Fitting a minibinder to a bacterial putative 2'-deoxynucleoside 5'-phosphate N-hydrolase 1

The surface that the starting binder covers is a helical stretch near this target's N-terminus, rich in aromatic and other hydrophobic side chains. The binder has 94 residues and three helices. All structures and outcomes here are computed, and none has been confirmed by experiment.

Target: MVYLIKVSAQWQSFIPFYYICTGDLYQSNMKKIYFAGSIRGGREDANLYKQIIEYIQRSHKVLTEHIGNRSLSTTSKGREADEKIYLQDTEWLRGCDLVIAECTSPSLGVGYELAYAERHHKPCFILYDKSRTHLSAMLTGNKYYHIFAYERPEEVFDILDKILGNTSTDALSNNHRQTT

Starting binder: HHEGESEEERERRRMKRRLKRALREIRERFLKIMDRLEAGDEEGADELEDLFEEFKDVLMDVAMFNDPELEQLPEAIFELMKEKMGELFEKAEQ

A model of the two together, with the target as the first chain:
Amino acid sequence: MVYLIKVSAQWQSFIPFYYICTGDLYQSNMKKIYFAGSIRGGREDANLYKQIIEYIQRSHKVLTEHIGNRSLSTTSKGREADEKIYLQDTEWLRGCDLVIAECTSPSLGVGYELAYAERHHKPCFILYDKSRTHLSAMLTGNKYYHIFAYERPEEVFDILDKILGNTSTDALSNNHRQTT
Amino acid sequence: HHEGESEEERERRRMKRRLKRALREIRERFLKIMDRLEAGDEEGADELEDLFEEFKDVLMDVAMFNDPELEQLPEAIFELMKEKMGELFEKAEQ
């Protein structure tokens, strides 16, 4: 029993070294991340998006940091304003290192952004709460996307650590979720 | 600046074979260590520490070697490690 605590500590110490060597050893630097989420999904989603963005920003740049703001307008302000949003977001998509999308609340915009990113060969990682929704087959049927289902909020940050190559926060908890 | 089959090319082939062998031996040792840990053999923990130190050295060599075929082997080993560690800790919680 005591030796399993030692084994867990050894394993947790090894995990970050592995990710540094295979993911970050040559490129151990700040990445430019495009975060995608529904701006029309409601205030609960905006709070989660803010937490995700702040977590990523501890080590990386988030191009779309405004997505977590509760004050974002969901009303179109005319075609010229819409063009500005489109041109800016597509420029960020072309310039990012990877895309992280939270897809619990359905969004045509997020679906477009994922397809755009795929066309431009950007790695795409999708998170969704499987207790609240079932993703479209247009996402789950496309093997290009890396899809992570979660049920509990703390799982989101463990998933982000895997995507970003960060140190795992708790070996026993993380391994428990990974083994099923 | 005159070329034949370079000594560098021959040495690169030899190094690739050495790294492949080292990775296979790491995988085999890991599985034996896991069998010992599952059987309650506490000395398996010290052996695991030694294995991780060796794997770290090989991982650095593979990363610097920069060969796509070779780079797939550490990933396969790491996925096996995640699976086996998860099984070990899950049983301990019960």
């Amino acid at each position: 029993m005591v030796y399993l605590i030692k084994v867990s500590a050894q394993w947790q110490s090894f995990i970050p070294f592995y990710y540094i060597c295979t993911g970050d050893l040559y490129q151990s630097n700040m990445k430019k991340i495009y975060f995608a989420g529904s701006i029309r999904g409601g205030r609960e989603d905006a709070n989660l998006y803010k937490q995700i963005i702040e977590y990523i920003q501890r080590s990386h740049k988030v191009l779309t940091e405004h997505i977590g703001n509760r004050s974002l307008s969901t009303t179109s302000k005319g075609r010229e304003a819409d063009e500005k949003i489109y041109l800016q977001d597509t420029e960020w998509l072309r310039g990012c290192d990877l895309v992280i999308a939270e897809c619990t609340s359905p969004s045509l915009g997020v679906g477009y952004e994922l397809a755009y990113a795929e066309r431009h060969h950007k790695p795409c990682f999708i998170l969704y709460d499987k207790s609240r929704t079932h993703l479209s087959a247009m996402l789950t049927g496309n093997k290009y996307y890396h899809i992570f289902a979660y049920e509990r909020p703390e799982e989101v940050f463990d998933i982000l650590d895997k995507i970003l190559g960060n140190t795992s926060t708790d070996a026993l908890s993380n391994n428990h979720r990974q083994t099923t | 600046h005159h070329e034949g089959e370079s000594e560098e090319e021959r040495e690169r082939r030899r190094m690739k074979r050495r790294l492949k062998r080292a990775l296979r031996e790491i995988r085999e040792r890991f599985l034996k260590i896991m069998d010992r840990l599952e059987a309650g053999d506490e000395e398996g923990a010290d052996e695991l520490e030694d294995l991780f130190e060796e794997f770290k050295d090989v991982l650095m060599d593979v990363a610097m070697f920069n060969d796509p075929e070779l780079e797939q082997l550490p990933e396969a080993i790491f996925e096996l490690m995640k699976e086996k560690m998860g099984e070990l800790f899950e049983k301990a919680e019960q």

Each trial swaps binder residues in the baseline, the best design so far, and is compared with it.

Problem: What happens when Lys56 goes to Gln and Phe78 to Val?

Solution: Predicted affinity decreases, so the baseline stays. The variant cannot be placed reliably. In the baseline, Lys56 lies against target Phe14 and Phe17, and Phe78 against target Trp11, Phe14, Ile15, Tyr18 and Tyr19. Valine is probably too small for that broad patch.

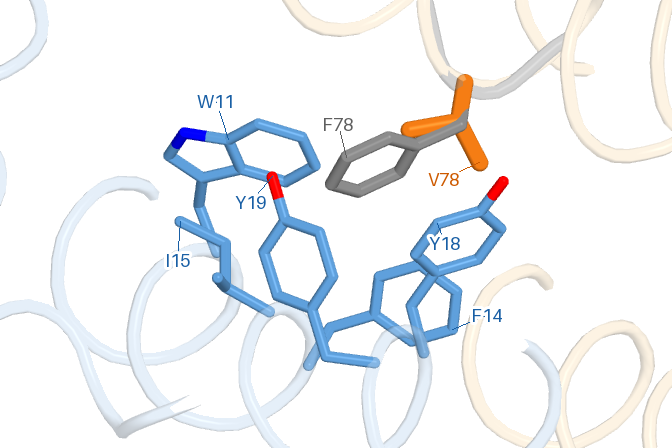
Phe78 to Val, overlaid on the earlier pose near target Trp11, Phe14 and Tyr18, with the old side chain gray, the new one orange and target residues blue. In every panel, a dashed line is a polar contact in that particular model; the text counts only contacts that most of the models share.

Problem: How does the binder fare with His2 to Phe, Ala63 to Asn and Lys82 to Ala?

Solution: It is expected to be a stronger binder and becomes the baseline. Ala63 only grazes target Cys21, whereas the amide of Asn63 hydrogen-bonds to its backbone, a plausible contribution. Ala82 keeps the contact with target Trp11, and position 2 has no lasting contact either way.

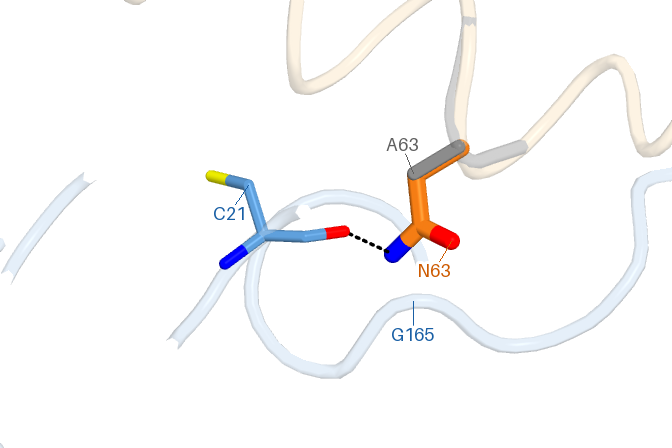
Ala63 to Asn near target Cys21 and Gly165, with the old binder overlaid on the new pose.

Problem: What follows from Phe52 to Pro and Glu53 to Asp?

Solution: The pair is expected to hurt greatly and is dropped. No dependable pose emerges. Proline removes a ring that rests on target Gln10, Trp11 and Phe14, and may also distort helix 2. Glu53 has little contact to lose.

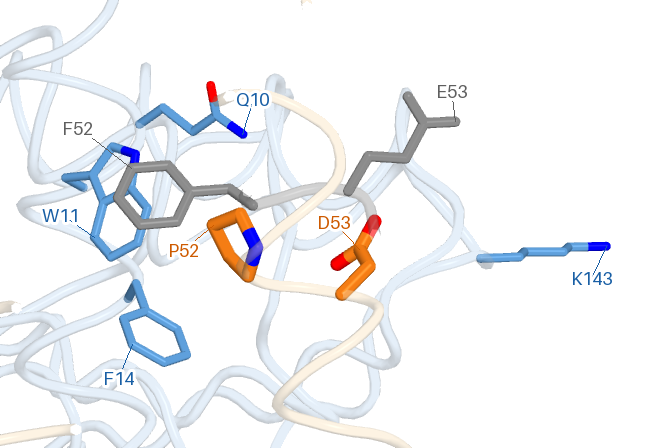
Phe52 to Pro and Glu53 to Asp, with target Gln10, Trp11, Phe14 and Lys143.

Problem: What do Glu11 to Ile and Met15 to Ala do in helix 1?

Solution: They are expected to enhance affinity and are kept. Neither position touches the target consistently, before or after. Binder Met64 gains contact with target Ala171, but the contacts offer no direct explanation.

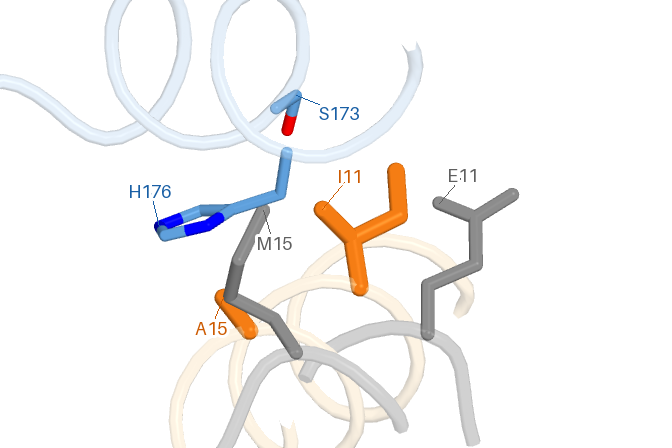
Glu11 to Ile and Met15 to Ala, with target Ser173 and His176.

Problem: What comes of Leu37 to Phe, Glu53 to Ala, Ala82 to Tyr and Phe89 to Arg?

Solution: The set is computed to be unfavorable and is discarded. Phe37 still meets target Tyr3 and Val7, Tyr82 still meets target Trp11, and position 53 remains marginal. Arg89 gives up target Val7 and Ser8, though no single swap can be blamed.

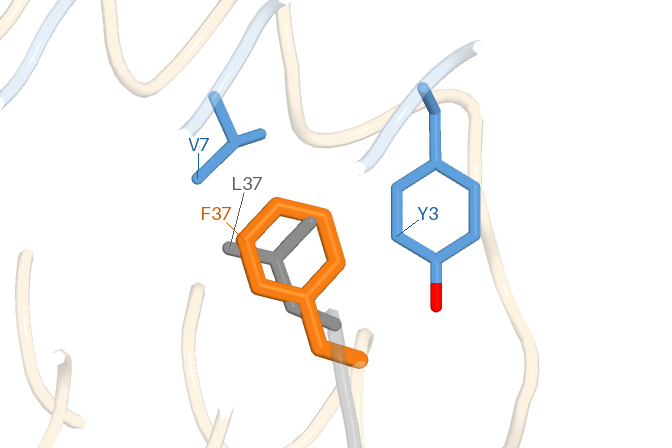
Leu37 to Phe, with target Tyr3 and Val7.

Problem: How do Leu37 to Trp, Asp61 to Leu and Asn66 to His compare?

Solution: Predicted affinity decreases sharply, and the baseline stands. The variant's placement is uncertain. Leucine cannot reproduce the salt bridge from Asp61 to target Lys162, and tryptophan may crowd target Tyr3 and Val7. Asn66 only brushes target Thr167.

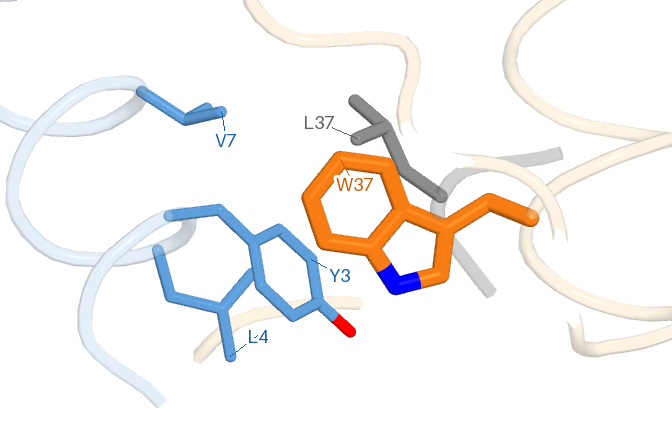
Leu37 to Trp, overlaid on the earlier pose near target Tyr3, Leu4 and Val7.

Problem: What is the effect of Arg18 to Gln, Asp57 to Ser, Met64 to Ser and Phe89 to Trp?

Solution: This is expected to be a much weaker binder and is set aside. Met64 spreads across the target's C-terminal region from Asp161 to Ala171, while small, polar Ser64 hardly reaches target Lys162. That lost packing is a likely cost. Trp89 trades target Val7 for Leu4, and the other positions have little or no contact.

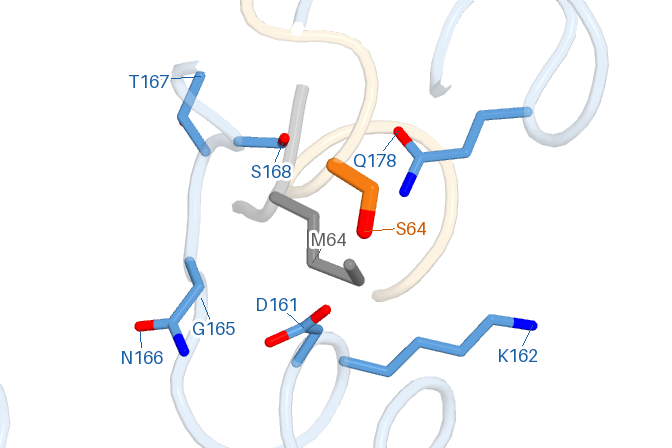
Met64 to Ser, with target Asp161, Lys162, Gly165 and Ser168.

Problem: What if Asp61 goes to Ser and Ala92 to Arg?

Solution: The swaps are expected to reduce affinity greatly and are not kept. No trustworthy pose is found. Losing the carboxylate that pairs with target Lys162 again looks costly, although a bulky, charged arginine near target Leu4 may contribute.

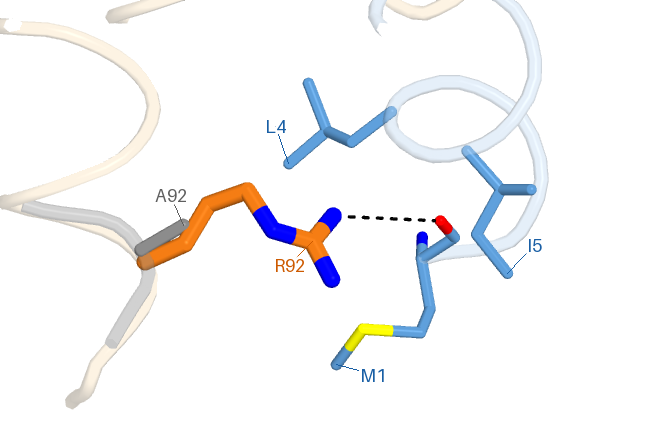
Ala92 to Arg, with target Met1, Leu4 and Ile5.

Problem: Where do Met64 to Val and Phe89 to Lys lead?

Solution: Predicted affinity increases, giving a new baseline. Val64 keeps target Lys162, Gly165 and Ser168 and now reaches Leu172, suggesting that a compact hydrophobic group suits this spot. Binder Ile11 gains target Thr169, and binder Asp57 gains target Arg177. Lys89 leaves target Val7 and Ser8, so that contact appears dispensable.

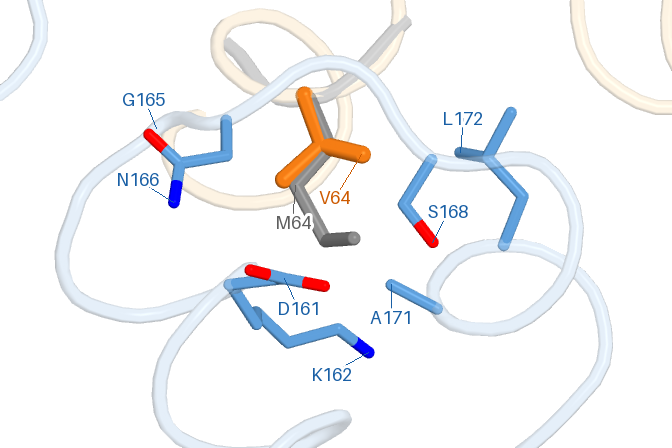
Met64 to Val, with target Lys162, Gly165, Ser168 and Leu172.

Problem: What results from Glu53 to Ala and Met85 to Leu?

Solution: The pair is computed to be strongly unfavorable, and the baseline holds. Ala53 loses the salt bridge that Glu53 makes to target Arg177 in this baseline, and binder Asp57 loses its bridge to the same arginine. Leu85 keeps target Trp11 but not Val7. The released arginine may account for part of the loss.

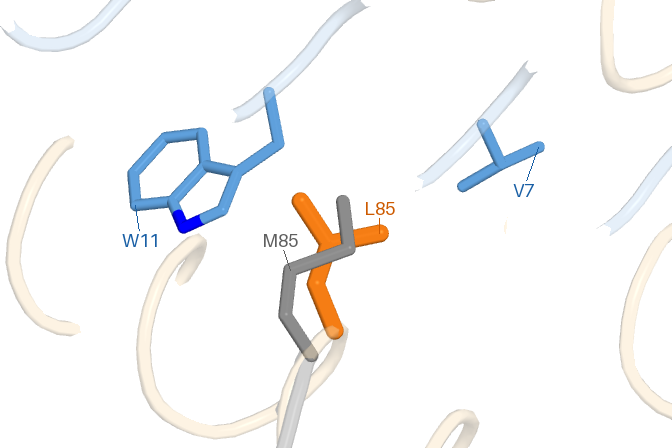
Met85 to Leu, with target Val7 and Trp11.

Problem: How does the design respond to Arg12 to Ile and Leu37 to Val?

Solution: These swaps are expected to hurt badly and are left out. The shorter Val37 touches target Tyr3 but no longer Val7, and Ile12 loses a faint contact with target Thr167. Binder Ile11 also lets go of target Thr169, and binder Glu53 of target Arg177, so the cost may be spread out.

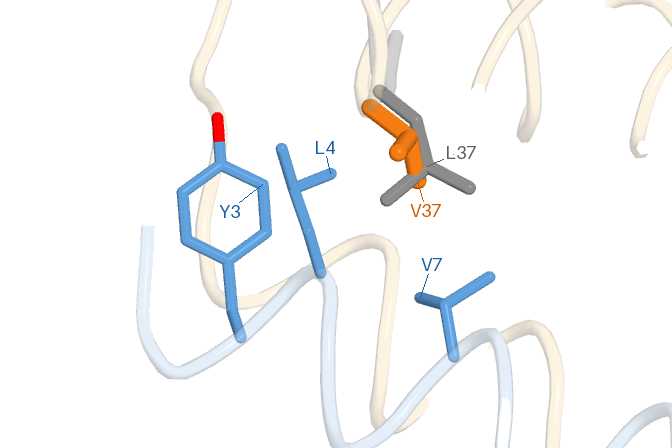
Leu37 to Val, with target Tyr3, Leu4 and Val7.

Problem: What happens with Glu53 to Ala, Lys56 to Pro, Phe65 to Leu and Met85 to Leu?

Solution: The combination is computed to be favorable and becomes the baseline. Pro56 retains target Phe14, Phe17 and His146, and Leu65 retains target Leu172. Ala53 exchanges the bridge to target Arg177 for a backbone hydrogen bond with His146, while Leu85 again gives up target Val7. Binder Ala15 and Asp61 gain target Leu172. The swaps at 53 and 85 fare poorly as a pair, so their effect seems to depend on their companions, perhaps through proline reshaping helix 2.

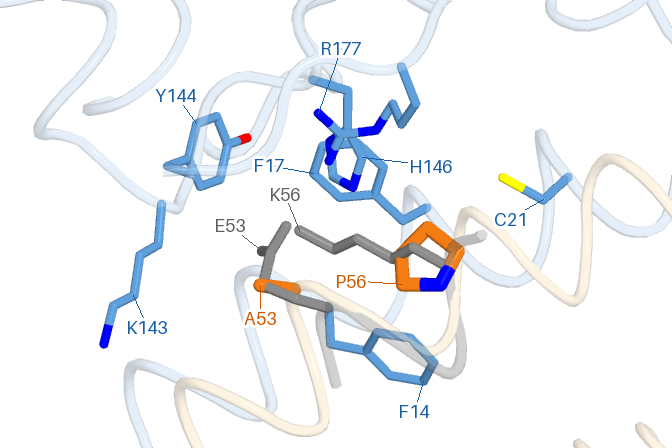
Lys56 to Pro and Glu53 to Ala, with target Phe14, Phe17, His146 and Arg177.

Problem: What about Ile11 to Tyr, Pro56 to Tyr, Asn63 to Leu and Val64 to Glu?

Solution: A much weaker binder is expected, so the baseline remains. The complex has no reliable pose. Leucine's side chain cannot hydrogen-bond to the backbone of target Cys21, glutamate puts charge where valine packs, and the tyrosines add bulk near target Thr169 and Phe17. Any of these could matter.

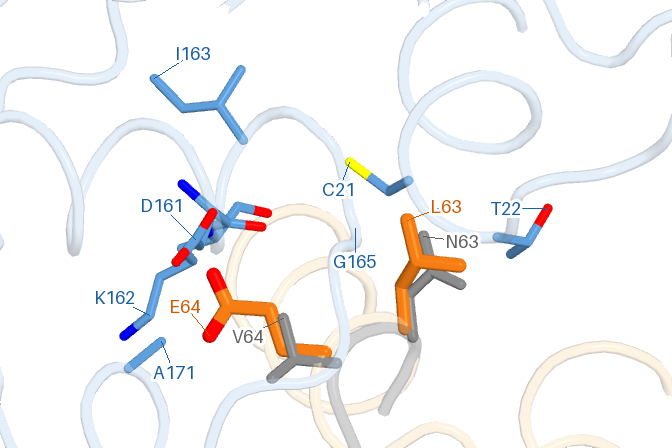
Val64 to Glu and Asn63 to Leu, overlaid on the earlier pose near target Cys21, Lys162 and Gly165.

Problem: What do Ala15 to Met and Glu49 to Trp bring?

Solution: Predicted affinity is essentially unchanged, and neither is adopted. Met15 keeps target Leu172. Trp49 extends from target Lys143 to Gln10, Ser13 and Tyr144, but this largely polar patch may offer a big ring little reward.

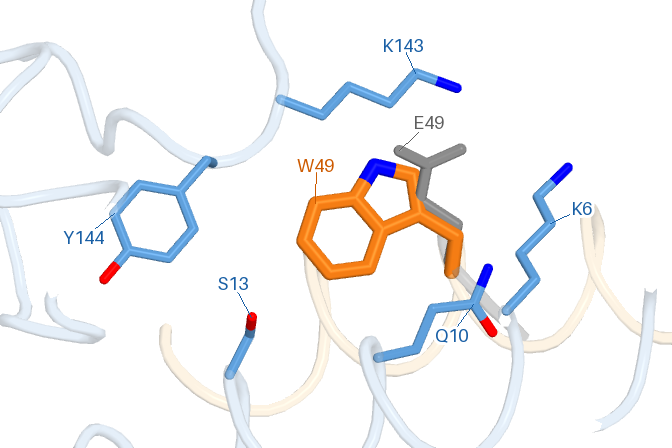
Glu49 to Trp, with target Gln10, Ser13, Lys143 and Tyr144.

Problem: How do Leu59 to Met and Pro74 to Lys turn out?

Solution: They are expected to reduce affinity and are dropped. Met59 picks up target Phe17 but leaves Cys21 and Thr22, and binder Met60 also loses target Cys21. The new hydrogen bond from Lys74 to the backbone of target Thr22 apparently does not compensate.

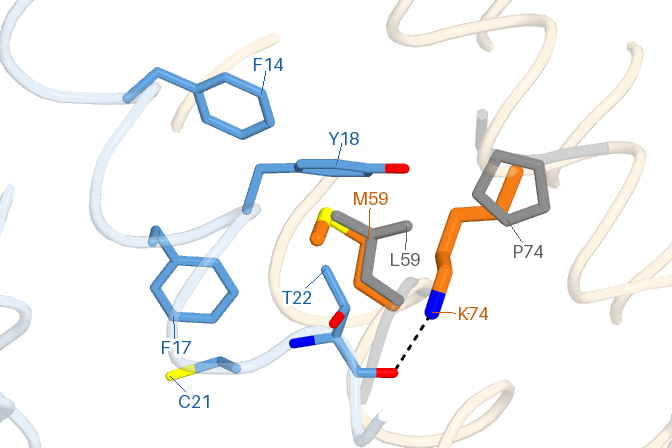
Leu59 to Met and Pro74 to Lys, with target Phe17, Cys21 and Thr22.

Problem: What follows from Asp46 to Glu, Leu59 to Val, Val64 to Thr and Ala92 to Leu?

Solution: Predicted affinity decreases steeply, and the baseline stays. Glu46 loses the salt bridge to target Lys6, and Val59 loses target Phe14 and Tyr18. Thr64 gains a backbone hydrogen bond with target Ser168 but leaves Lys162, Gly165 and Thr167. These losses probably outweigh Leu92's added packing on target Tyr3 and Leu4.

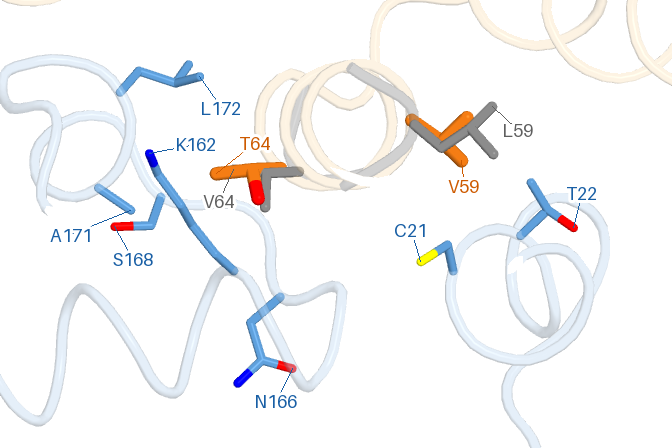
Val64 to Thr and Leu59 to Val, with target Cys21, Thr22, Lys162 and Ser168.

The best design comes from trial 12 and carries the swaps of trials 2, 4, 9 and 12. It has a confidently modelled interface and is expected to be a much stronger binder than the start.

Final binder: HFEGESEEERIRRRAKRRLKRALREIRERFLKIMDRLEAGDEEGADELEDLFAEFPDVLMDVNVLNDPELEQLPEAIFELMAEKLGELKEKAEQ

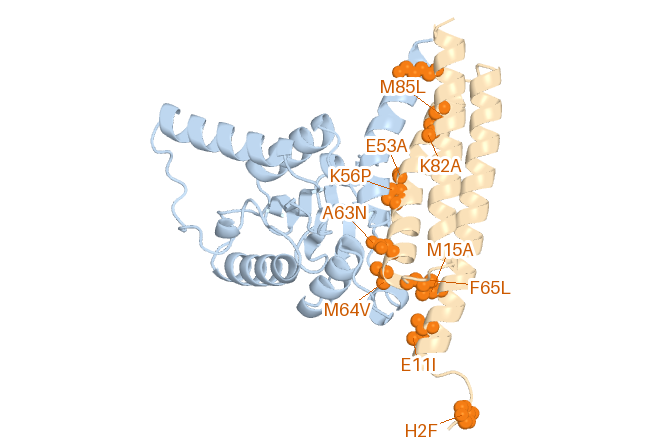
The final complex, with the target pale blue, the binder pale orange and side chains that differ from the start as orange spheres.

Because the swaps come in groups, the preferences at single positions are inferences. The predictions favor hydrophobic cover of the target's N-terminal helix, with binder Phe52 and Phe78 on its aromatic face, Leu37 by target Tyr3 and Val7, and Leu59 spanning target Phe14 to Thr22. Toward the target's C-terminus, they favor a compact hydrophobic side chain at binder position 64, as in valine. The favored polar contacts join binder Asn63 to the backbone of target Cys21, and binder Asp46, Asp57 and Asp61 to target Lys6, Arg177 and Lys162, respectively.

The predictions argue against shrinking the aromatic anchors, replacing Leu37 or Leu59, removing the charge at 61, or making 64 polar. They also suggest that extra contact alone, as with Trp49, need not improve a design.